User: Which surface of the thioredoxin-like [2Fe-2S] ferredoxin from the Bacteroidota/Chlorobiota group does this nanobody cover?

Target: MSKKYELPSQVVCMCMGSKCRKYNKDYYKDLKDALKKSHLHHQVEILKTDCTGRCKFAPVVCFQPQNRWLIDFSEKEWQKNIQDLFEIKL

Starting nanobody: QVQLVESGGGLVQAGDSLRLACAASGISISSYGMGWFRQAPGKEREYIARINRHTGATYYADSVKGRYTISRDNAKNTAYLQMNSLKPEDTANYYCAALESVFLNDPFAQAPYWGQGTQVTVSS

Computed backbone of the complex, before any changes:
């Protein structure tokens, strides 16, 4: 399959609305770098989104296709979820 | 050993107010989202309020919105639920919970620490 038309098997939707971005901007950078180091950046795509309407639960991240919504998380809880889901270290 | 201890329940009349407290030991509540749940006789447990650990933003179920206020005092390691304009249908056992950060589309599966509950009974 050509890289131009390859679709990811997993998507991480990261909310960048004003309340979520305070935390997710750094989490985005960390995940992006870790995926590249692990050669997973073609299988896992990060989609930055506008406010999802869930700002009272900030920060918010969604994992697809699993439909898992991570909310109101600490940095340790973020790292644990990424390690459990993708078997990579942040 | 982690403990959450609810207090402030009791028997009141319709229209009255009550303030529930949830005193924590063995954890710092500043590290958690704090939530209140209730279970009426013969009904499933209902998620009624949450306060975000980061922003202090609050969530309320439609059944209590406008009448209940969740708050916390990190210095006292205590969460609160102010309940105003109480109705007989608010009669339930009320539980506080320290919520780990994950809303997995099933909020009941993500509370590592629960209180034992305090009964609120509202007579007409």
């Amino acid at each position: 399959m050509s890289k131009k038309y390859e679709l990811p098997s997993q998507v991480v939707c990261m909310c960048m609305g004003s309340k979520c971005r305070k935390y997710n901007k750094d989490y985005y950078k960390d995940l992006k770098d870790a995926l590249k180091k692990s050669h997973l950046h073609h299988q896992v795509e990060i989609l930055k989104t506008d406010c999802t309407g869930r700002c009272k639960f900030a920060p918010v991240v969604c994992f697809q296709p699993q439909n898992r919504w991570l909310i109101d998380f600490s940095e340790k809880e973020w790292q644990k979820n990424i390690q459990d889901l993708f078997e990579i270290k942040l | 050993q982690v403990q959450l201890v609810e207090s402030g329940g009791g028997l009141v009349q319709a229209g009255d107010s009550l303030r529930l407290a949830c005193a924590a030991s063995g954890i710092s509540i500043s590290s958690y989202g704090m939530g209140w749940f209730r279970q009426a006789p013969g009904k499933e447990r209902e998620y009624i309020a949450r306060i975000n650990r980061h922003t202090g933003a609050t969530y309320y179920a439609d059944s209590v919105k406008g009448r209940y206020t969740i708050s916390r005092d990190n210095a006292k390691n205590t969460a609160y639920l102010q309940m105003n304009s109480l109705k007989p249908e608010d009669t339930a056992n009320y539980y506080c919970a320290a919520l780990e950060s994950v809303f997995l589309n099933d909020p009941f599966a993500q509370a590592p620490y629960w209180g034992q509950g305090t009964q609120v009974t509202v007579s007409s």

Expert: It covers the target's strand from Arg68 to Ile71, the loops around Phe57 and Asp72, and helix residues including Tyr23 and Glu77. The binder's CDR2 loop surrounds target Asp72, while CDR3 lies beside the strand. Numbering is sequential along each chain, with no antibody scheme. All structures and outcomes here are computed predictions, and none is measured.

User: Does His54Thr + Val102Leu strengthen binding? Binder His54 touches target Tyr23, Pro59 and Asp72 and hydrogen-bonds to the Phe73 backbone. Binder Val102 grazes the strand.

Expert: No, predicted binding gets weaker, and no reliable pose emerges. Threonine may be too short to replace the ring, though either replacement could be responsible.

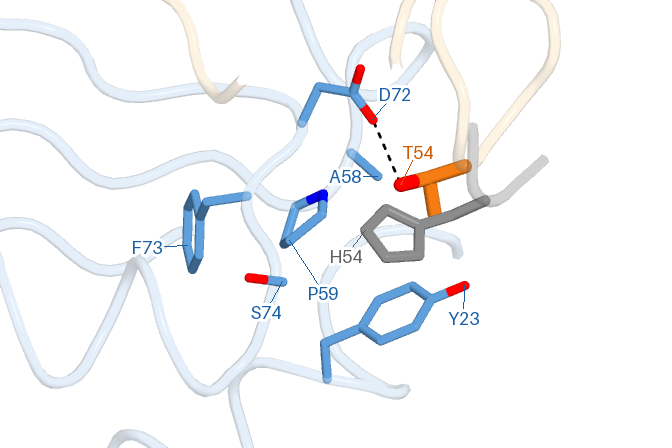
His54Thr near target Tyr23, Pro59 and Asp72, with the old side chain gray, the new one orange and target residues blue. Here and below, any dashes link polar atoms that lie close in one sampled model; some don't hold up in repeat predictions, and the text doesn't count them.

User: Assess whether Gly33Ala + His54Asn + Val102Arg damages binding. It changes the same two positions plus binder Gly33 in CDR1, which skims target Asp72.

Expert: It does; modelled binding suffers badly. The binder has no settled placement, so contacts cannot tell us why.

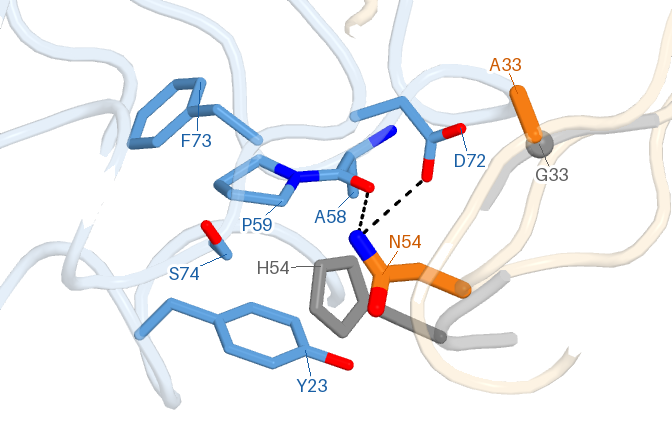
His54Asn and Gly33Ala near target Tyr23, Pro59 and Asp72.

User: Should I prioritize Arg53Gly + Val102Thr? Unlike the lightly engaged Val102, binder Arg53 forms salt bridges with target Asp72 and Glu77.

Expert: No, expected binding falls sharply, with no dependable pose. Removing a positive charge between two acids is a plausible cause.

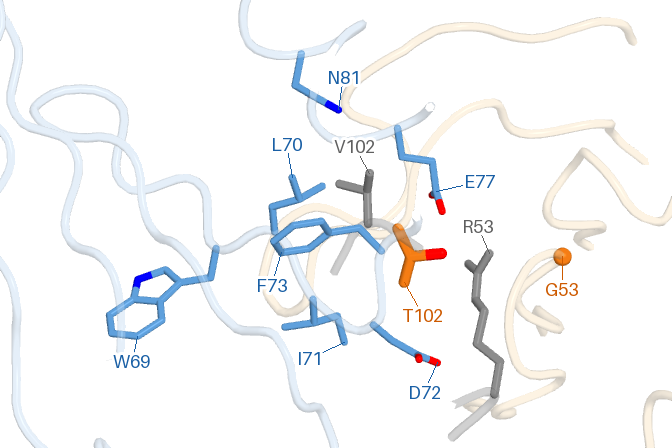
Val102Thr and Arg53Gly near target Ile71, Asp72 and Glu77.

User: Does Asn52Leu + Ser101Gln + Phe103Tyr make a weaker binder? Binder Asn52 hydrogen-bonds to the target backbone at Lys56 and Ala58, Ser101 rests against target Phe73 and Glu77, and Phe103 brushes the strand.

Expert: No, a stronger one in the prediction, and it replaces the start as the working design. Gln101 hydrogen-bonds to target Asn81. Tyr103 lies along the strand and bonds to target Arg68 and Asn81. Leu52 trades the backbone bonds for contact with target Phe57, and binder Arg50 loses its salt bridge to target Asp72. The new CDR3 bonds may outweigh those losses.

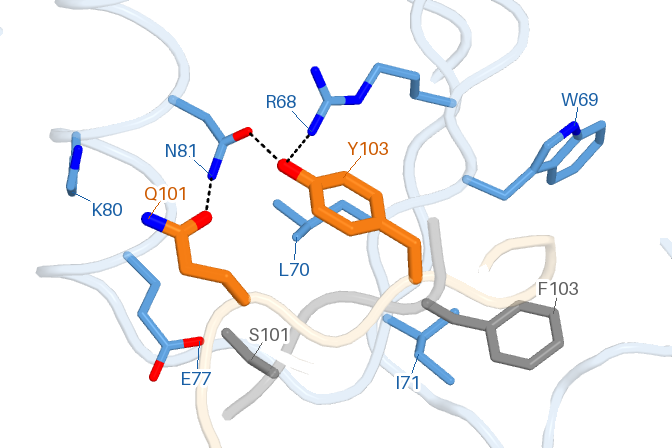
Phe103Tyr and Ser101Gln near target Arg68, Glu77 and Asn81.

User: Does Thr55Ile + Asn105Ser tend to improve or spoil binding? Both original residues now hydrogen-bond to the target backbone, Thr55 at Lys56 and Asn105 at Asn67 and Trp69.

Expert: It is predicted to spoil it severely, leaving the pose uncertain. Isoleucine has no hydroxyl and serine has less reach, so both loops may lose an anchor.

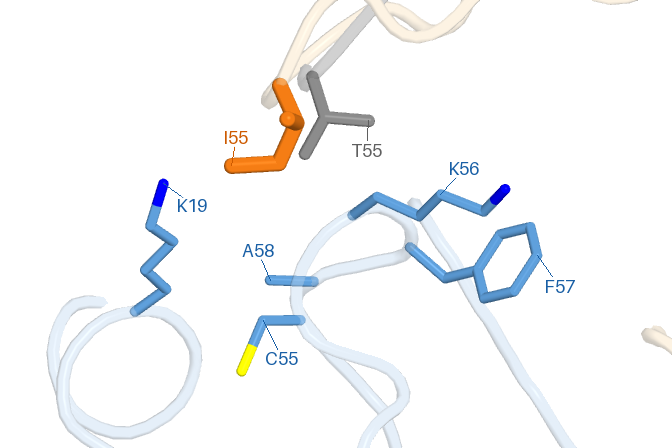
Thr55Ile near target Lys56 and Phe57.

User: Does Leu52Asn + His54Asn + Gln101Ala strengthen the hold? Binder Leu52 and His54 flank target Asp72, and Gln101 bonds to target Asn81.

Expert: No, computed binding gets much weaker. Asn54 keeps most of histidine's contacts, but Asn52 loses target Phe57 without recovering its backbone bonds, and Ala101 cannot bond to target Asn81. Both losses may contribute.

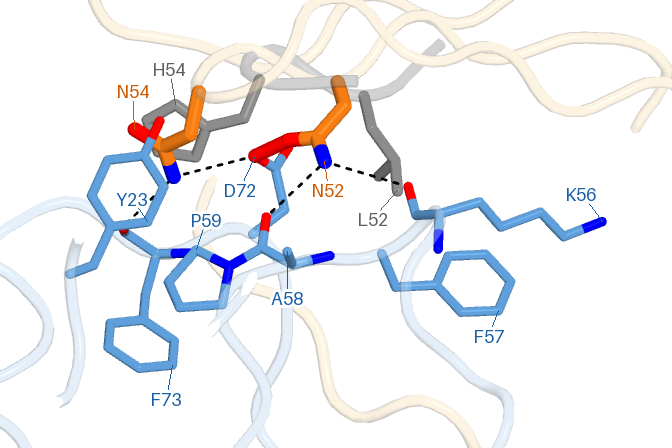
His54Asn and Leu52Asn near target Tyr23, Phe57 and Asp72.

User: Assess whether Leu52Ile + His54Phe + Leu104Ala damages binding. Besides that CDR2 pair, it changes binder Leu104, which nestles against target Arg54, Phe57 and Ile71.

Expert: It does; predicted binding suffers greatly, and no clear pose remains. Phenylalanine lacks histidine's hydrogen-bonding atoms and alanine buries little surface, either of which could matter.

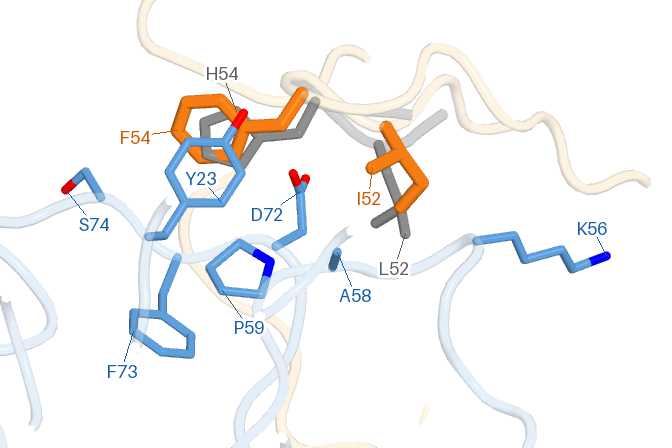
His54Phe and Leu52Ile near target Tyr23, Pro59 and Asp72.

User: Should I prioritize Leu52Phe + Val102Pro? Binder Leu52 touches target Phe57 and Asp72, and Val102 now pairs backbone to backbone with target Ile71.

Expert: No, expected binding falls. Those contacts all survive, and Pro102 also reaches target Asp72, so the contacts don't explain the decline.

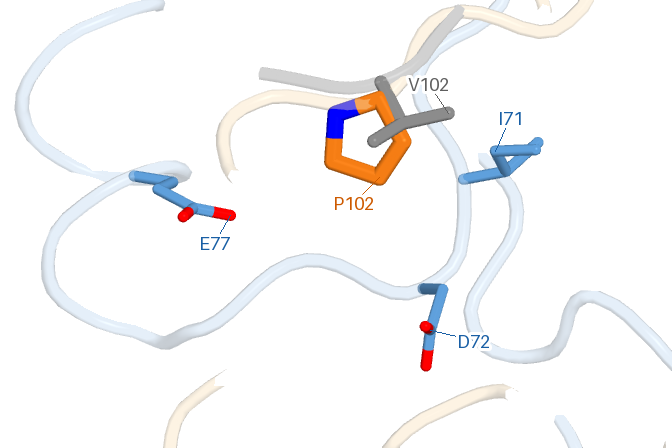
Val102Pro near target Ile71 and Asp72.

User: Does Tyr103Gly + Leu104Tyr make a weaker binder? Binder Tyr103 bonds to target Arg68 and Asn81, and Leu104 pairs with the backbone of target Trp69.

Expert: Yes, weaker as modelled. Gly103 hardly reaches the target, Tyr104 keeps only target Ile71, and the backbone pairing at binder positions 102 and 104 disappears. CDR3 probably loosens from the strand.

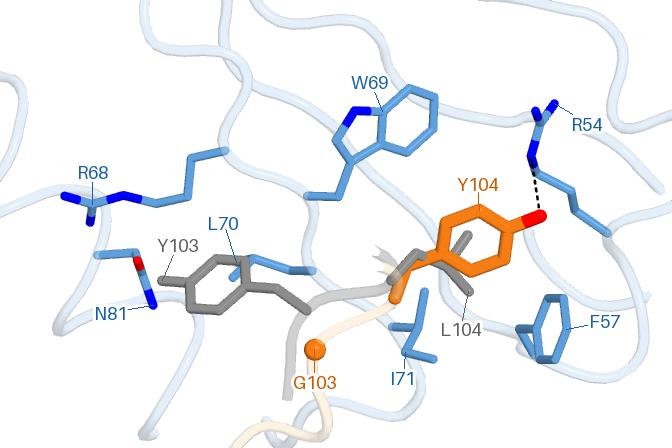
Leu104Tyr and Tyr103Gly near target Arg68, Trp69 and Ile71.

User: Does Leu52Lys + Tyr103Leu improve or spoil binding? It replaces the leucine against target Phe57 and the ring on the strand.

Expert: It spoils predicted binding badly, with no trustworthy placement. Burying a charge or losing tyrosine's bonds could be the cost.

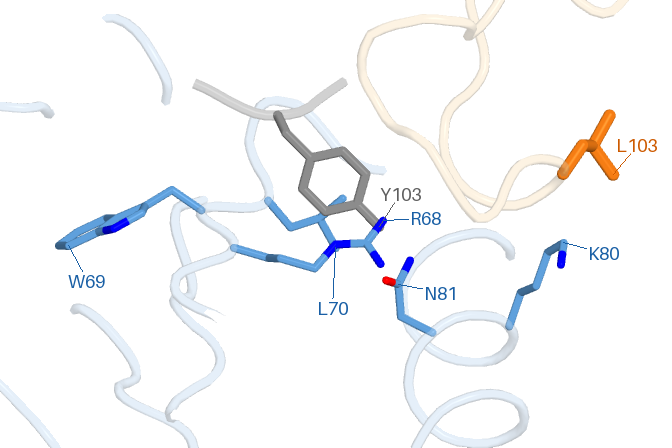
Tyr103Leu, laid onto the earlier design's pose, near target Arg68, Leu70 and Asn81.

User: Does Gly33Arg + Glu100Lys + Leu104Tyr strengthen binding? Binder Gly33 skims target Asp72, Glu100 sits by the like-charged target Glu77, and Leu104 touches target Phe57.

Expert: No, modelled binding gets far weaker and the pose is unresolved. Reversing the charge looks attractive, but bulk at positions 33 and 104 may mask any benefit.

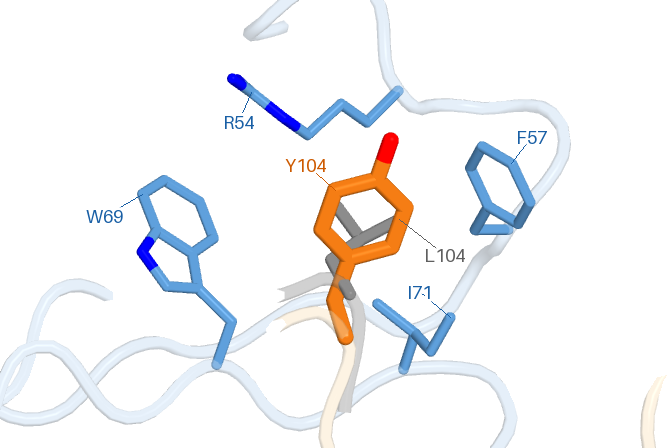
Leu104Tyr near target Arg54, Phe57 and Ile71.

User: Assess whether His54Asn + Val102Arg damages binding. Binder His54 bonds to the backbone of target Phe73, and Val102 to that of target Ile71.

Expert: It does; computed binding suffers heavily. Asn54 swaps that bond for one to target Asp72, while Arg102 keeps valine's contacts. These small shifts leave so large a drop unexplained.

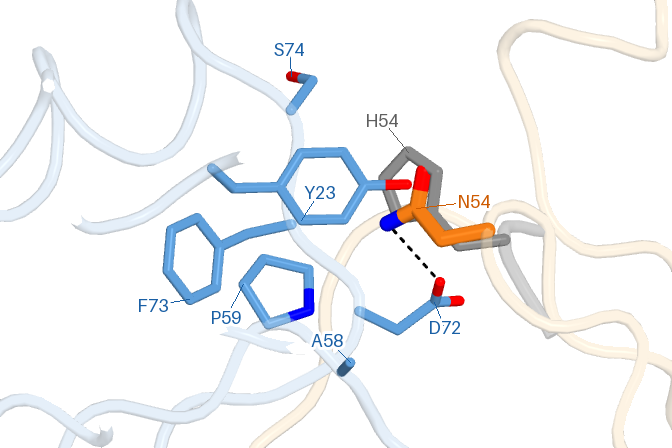
His54Asn near target Tyr23, Asp72 and Phe73.

User: Should I prioritize Gly33Ser + Arg53Gly + Tyr103Phe? Binder Gly33 and Arg53 meet target Asp72, and Tyr103 bonds to target Arg68 and Asn81.

Expert: No, expected binding falls steeply, without a credible pose. The mutant gives up both arginine's charge and tyrosine's hydroxyl, so their effects cannot be separated.

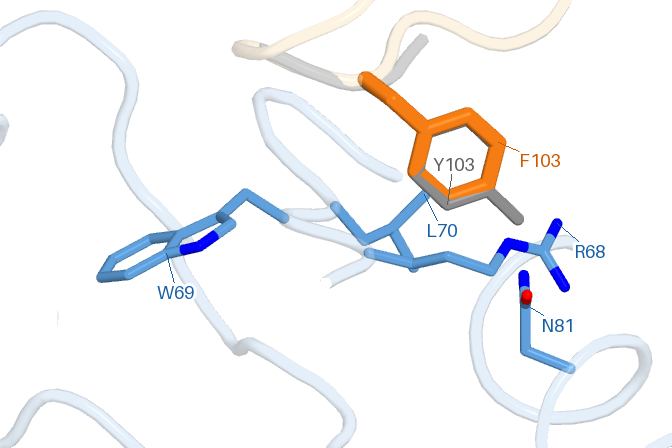
Tyr103Phe near target Arg68 and Asn81.

User: Does Gly33Asp + Arg53Tyr, at those same two positions by target Asp72, weaken the binder?

Expert: Yes, it is predicted to be far weaker, with no firm placement. Adding an acid while removing arginine probably repels this acidic patch.

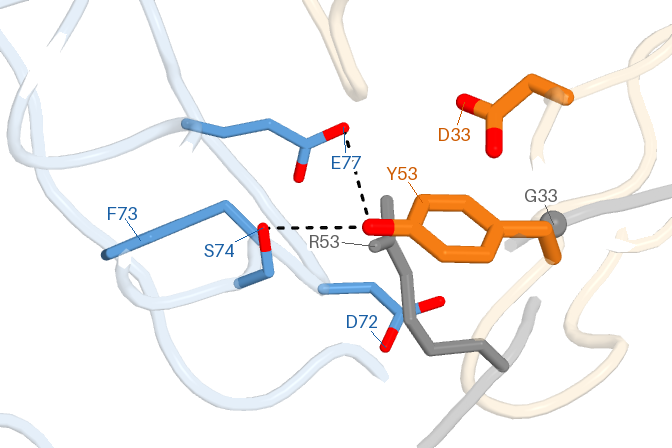
Arg53Tyr and Gly33Asp near target Asp72 and Glu77.

User: Does His54Asn + Glu100Asn + Pro107Asn improve or spoil binding? Binder His54 lies against target Tyr23 and Pro59, Glu100 touches target Glu77, and Pro107 has no lasting contact.

Expert: It greatly spoils modelled binding. Asn54 keeps most contacts, Asn100 scarcely meets target Glu77, and binder Tyr103 loses target Trp69. Losing histidine's ring or proline's stiffness may outweigh any relief of repulsion.

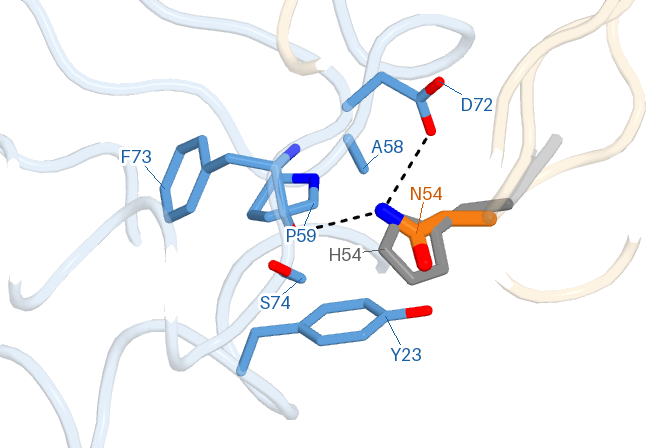
His54Asn near target Tyr23, Pro59 and Asp72.

User: Does Leu52Asn + Val102Gly strengthen the hold? Binder Leu52 leans on target Phe57, and Val102 on target Ile71.

Expert: Yes, predicted binding strengthens, and this becomes the working design. Asn52 bonds to the target backbone at Lys56, Phe57 and Ala58, Gly102 keeps the backbone pairing, and binder Arg50 regains its salt bridge. Asn52 lacks those bonds in the earlier Leu52Asn mutant, so its value probably depends on its neighbors.

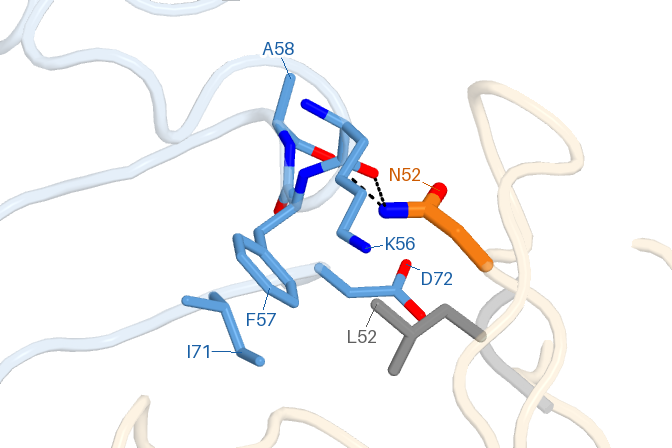
Leu52Asn near target Lys56, Phe57 and Ala58.

User: Assess whether Ser28Thr + Ala109Gly damages binding. Neither binder residue consistently touches the target.

Expert: It doesn't; computed binding improves, and both replacements join the working design. Neither new residue makes steady contact, so the interface offers no explanation.

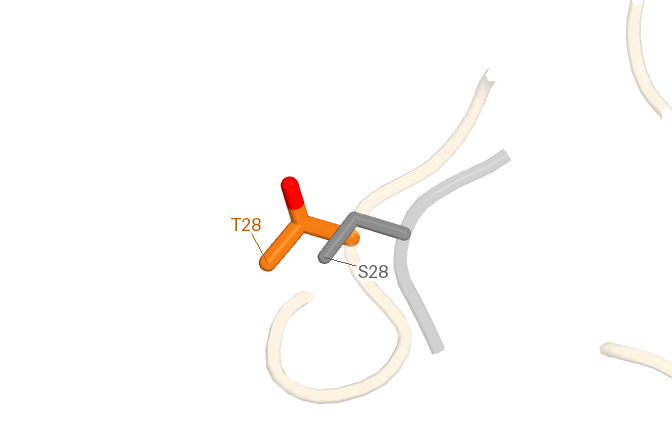
Ser28Thr, with no target residue close enough to draw.

User: Should I prioritize Gln101Ser + Gly102Thr? Binder Gln101 bonds to target Asn81, and Gly102 pairs with target Ile71.

Expert: No, expected binding falls a long way. Ser101 loses the bond to target Asn81, although binder Tyr103 gains one and Thr102 adds contact with target Ile71. Glutamine's reach or glycine's flexibility may matter more than the added contacts.

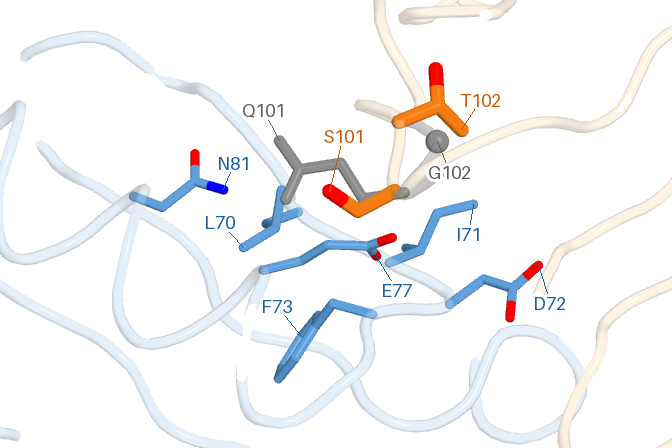
Gln101Ser and Gly102Thr near target Ile71, Glu77 and Asn81.

User: Which design comes out best, and what does this target want?

Expert: The best carries Ser28Thr + Ser101Gln + Val102Gly + Phe103Tyr + Ala109Gly. Its predicted binding is far better than the start's, with moderate confidence in the interface.

Final nanobody: QVQLVESGGGLVQAGDSLRLACAASGITISSYGMGWFRQAPGKEREYIARINRHTGATYYADSVKGRYTISRDNAKNTAYLQMNSLKPEDTANYYCAALEQGYLNDPFGQAPYWGQGTQVTVSS

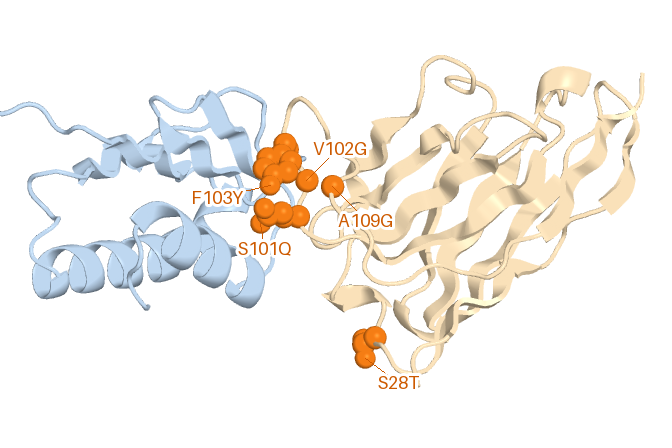
The final complex, with the target pale blue, the binder pale orange and side chains that differ from the start as orange spheres.

In CDR2, the predictions favor Arg50 and Arg53 against target Asp72, histidine at 54, and small polar Asn52 and Thr55 to bond with the target's loop backbone. In CDR3, they favor Gln101 reaching target Asn81, Gly102 pairing with the strand, Tyr103 lying on it, and hydrophobic Leu104 against target Phe57 and Ile71. Thr28 and Gly109 are favored as a pair, without direct contact.

The predictions disfavor mutants that enlarge binder Gly33, shorten Gln101, or replace Arg53, His54, Tyr103 or Leu104. Every mutant combines replacements, so each single-position preference remains an inference.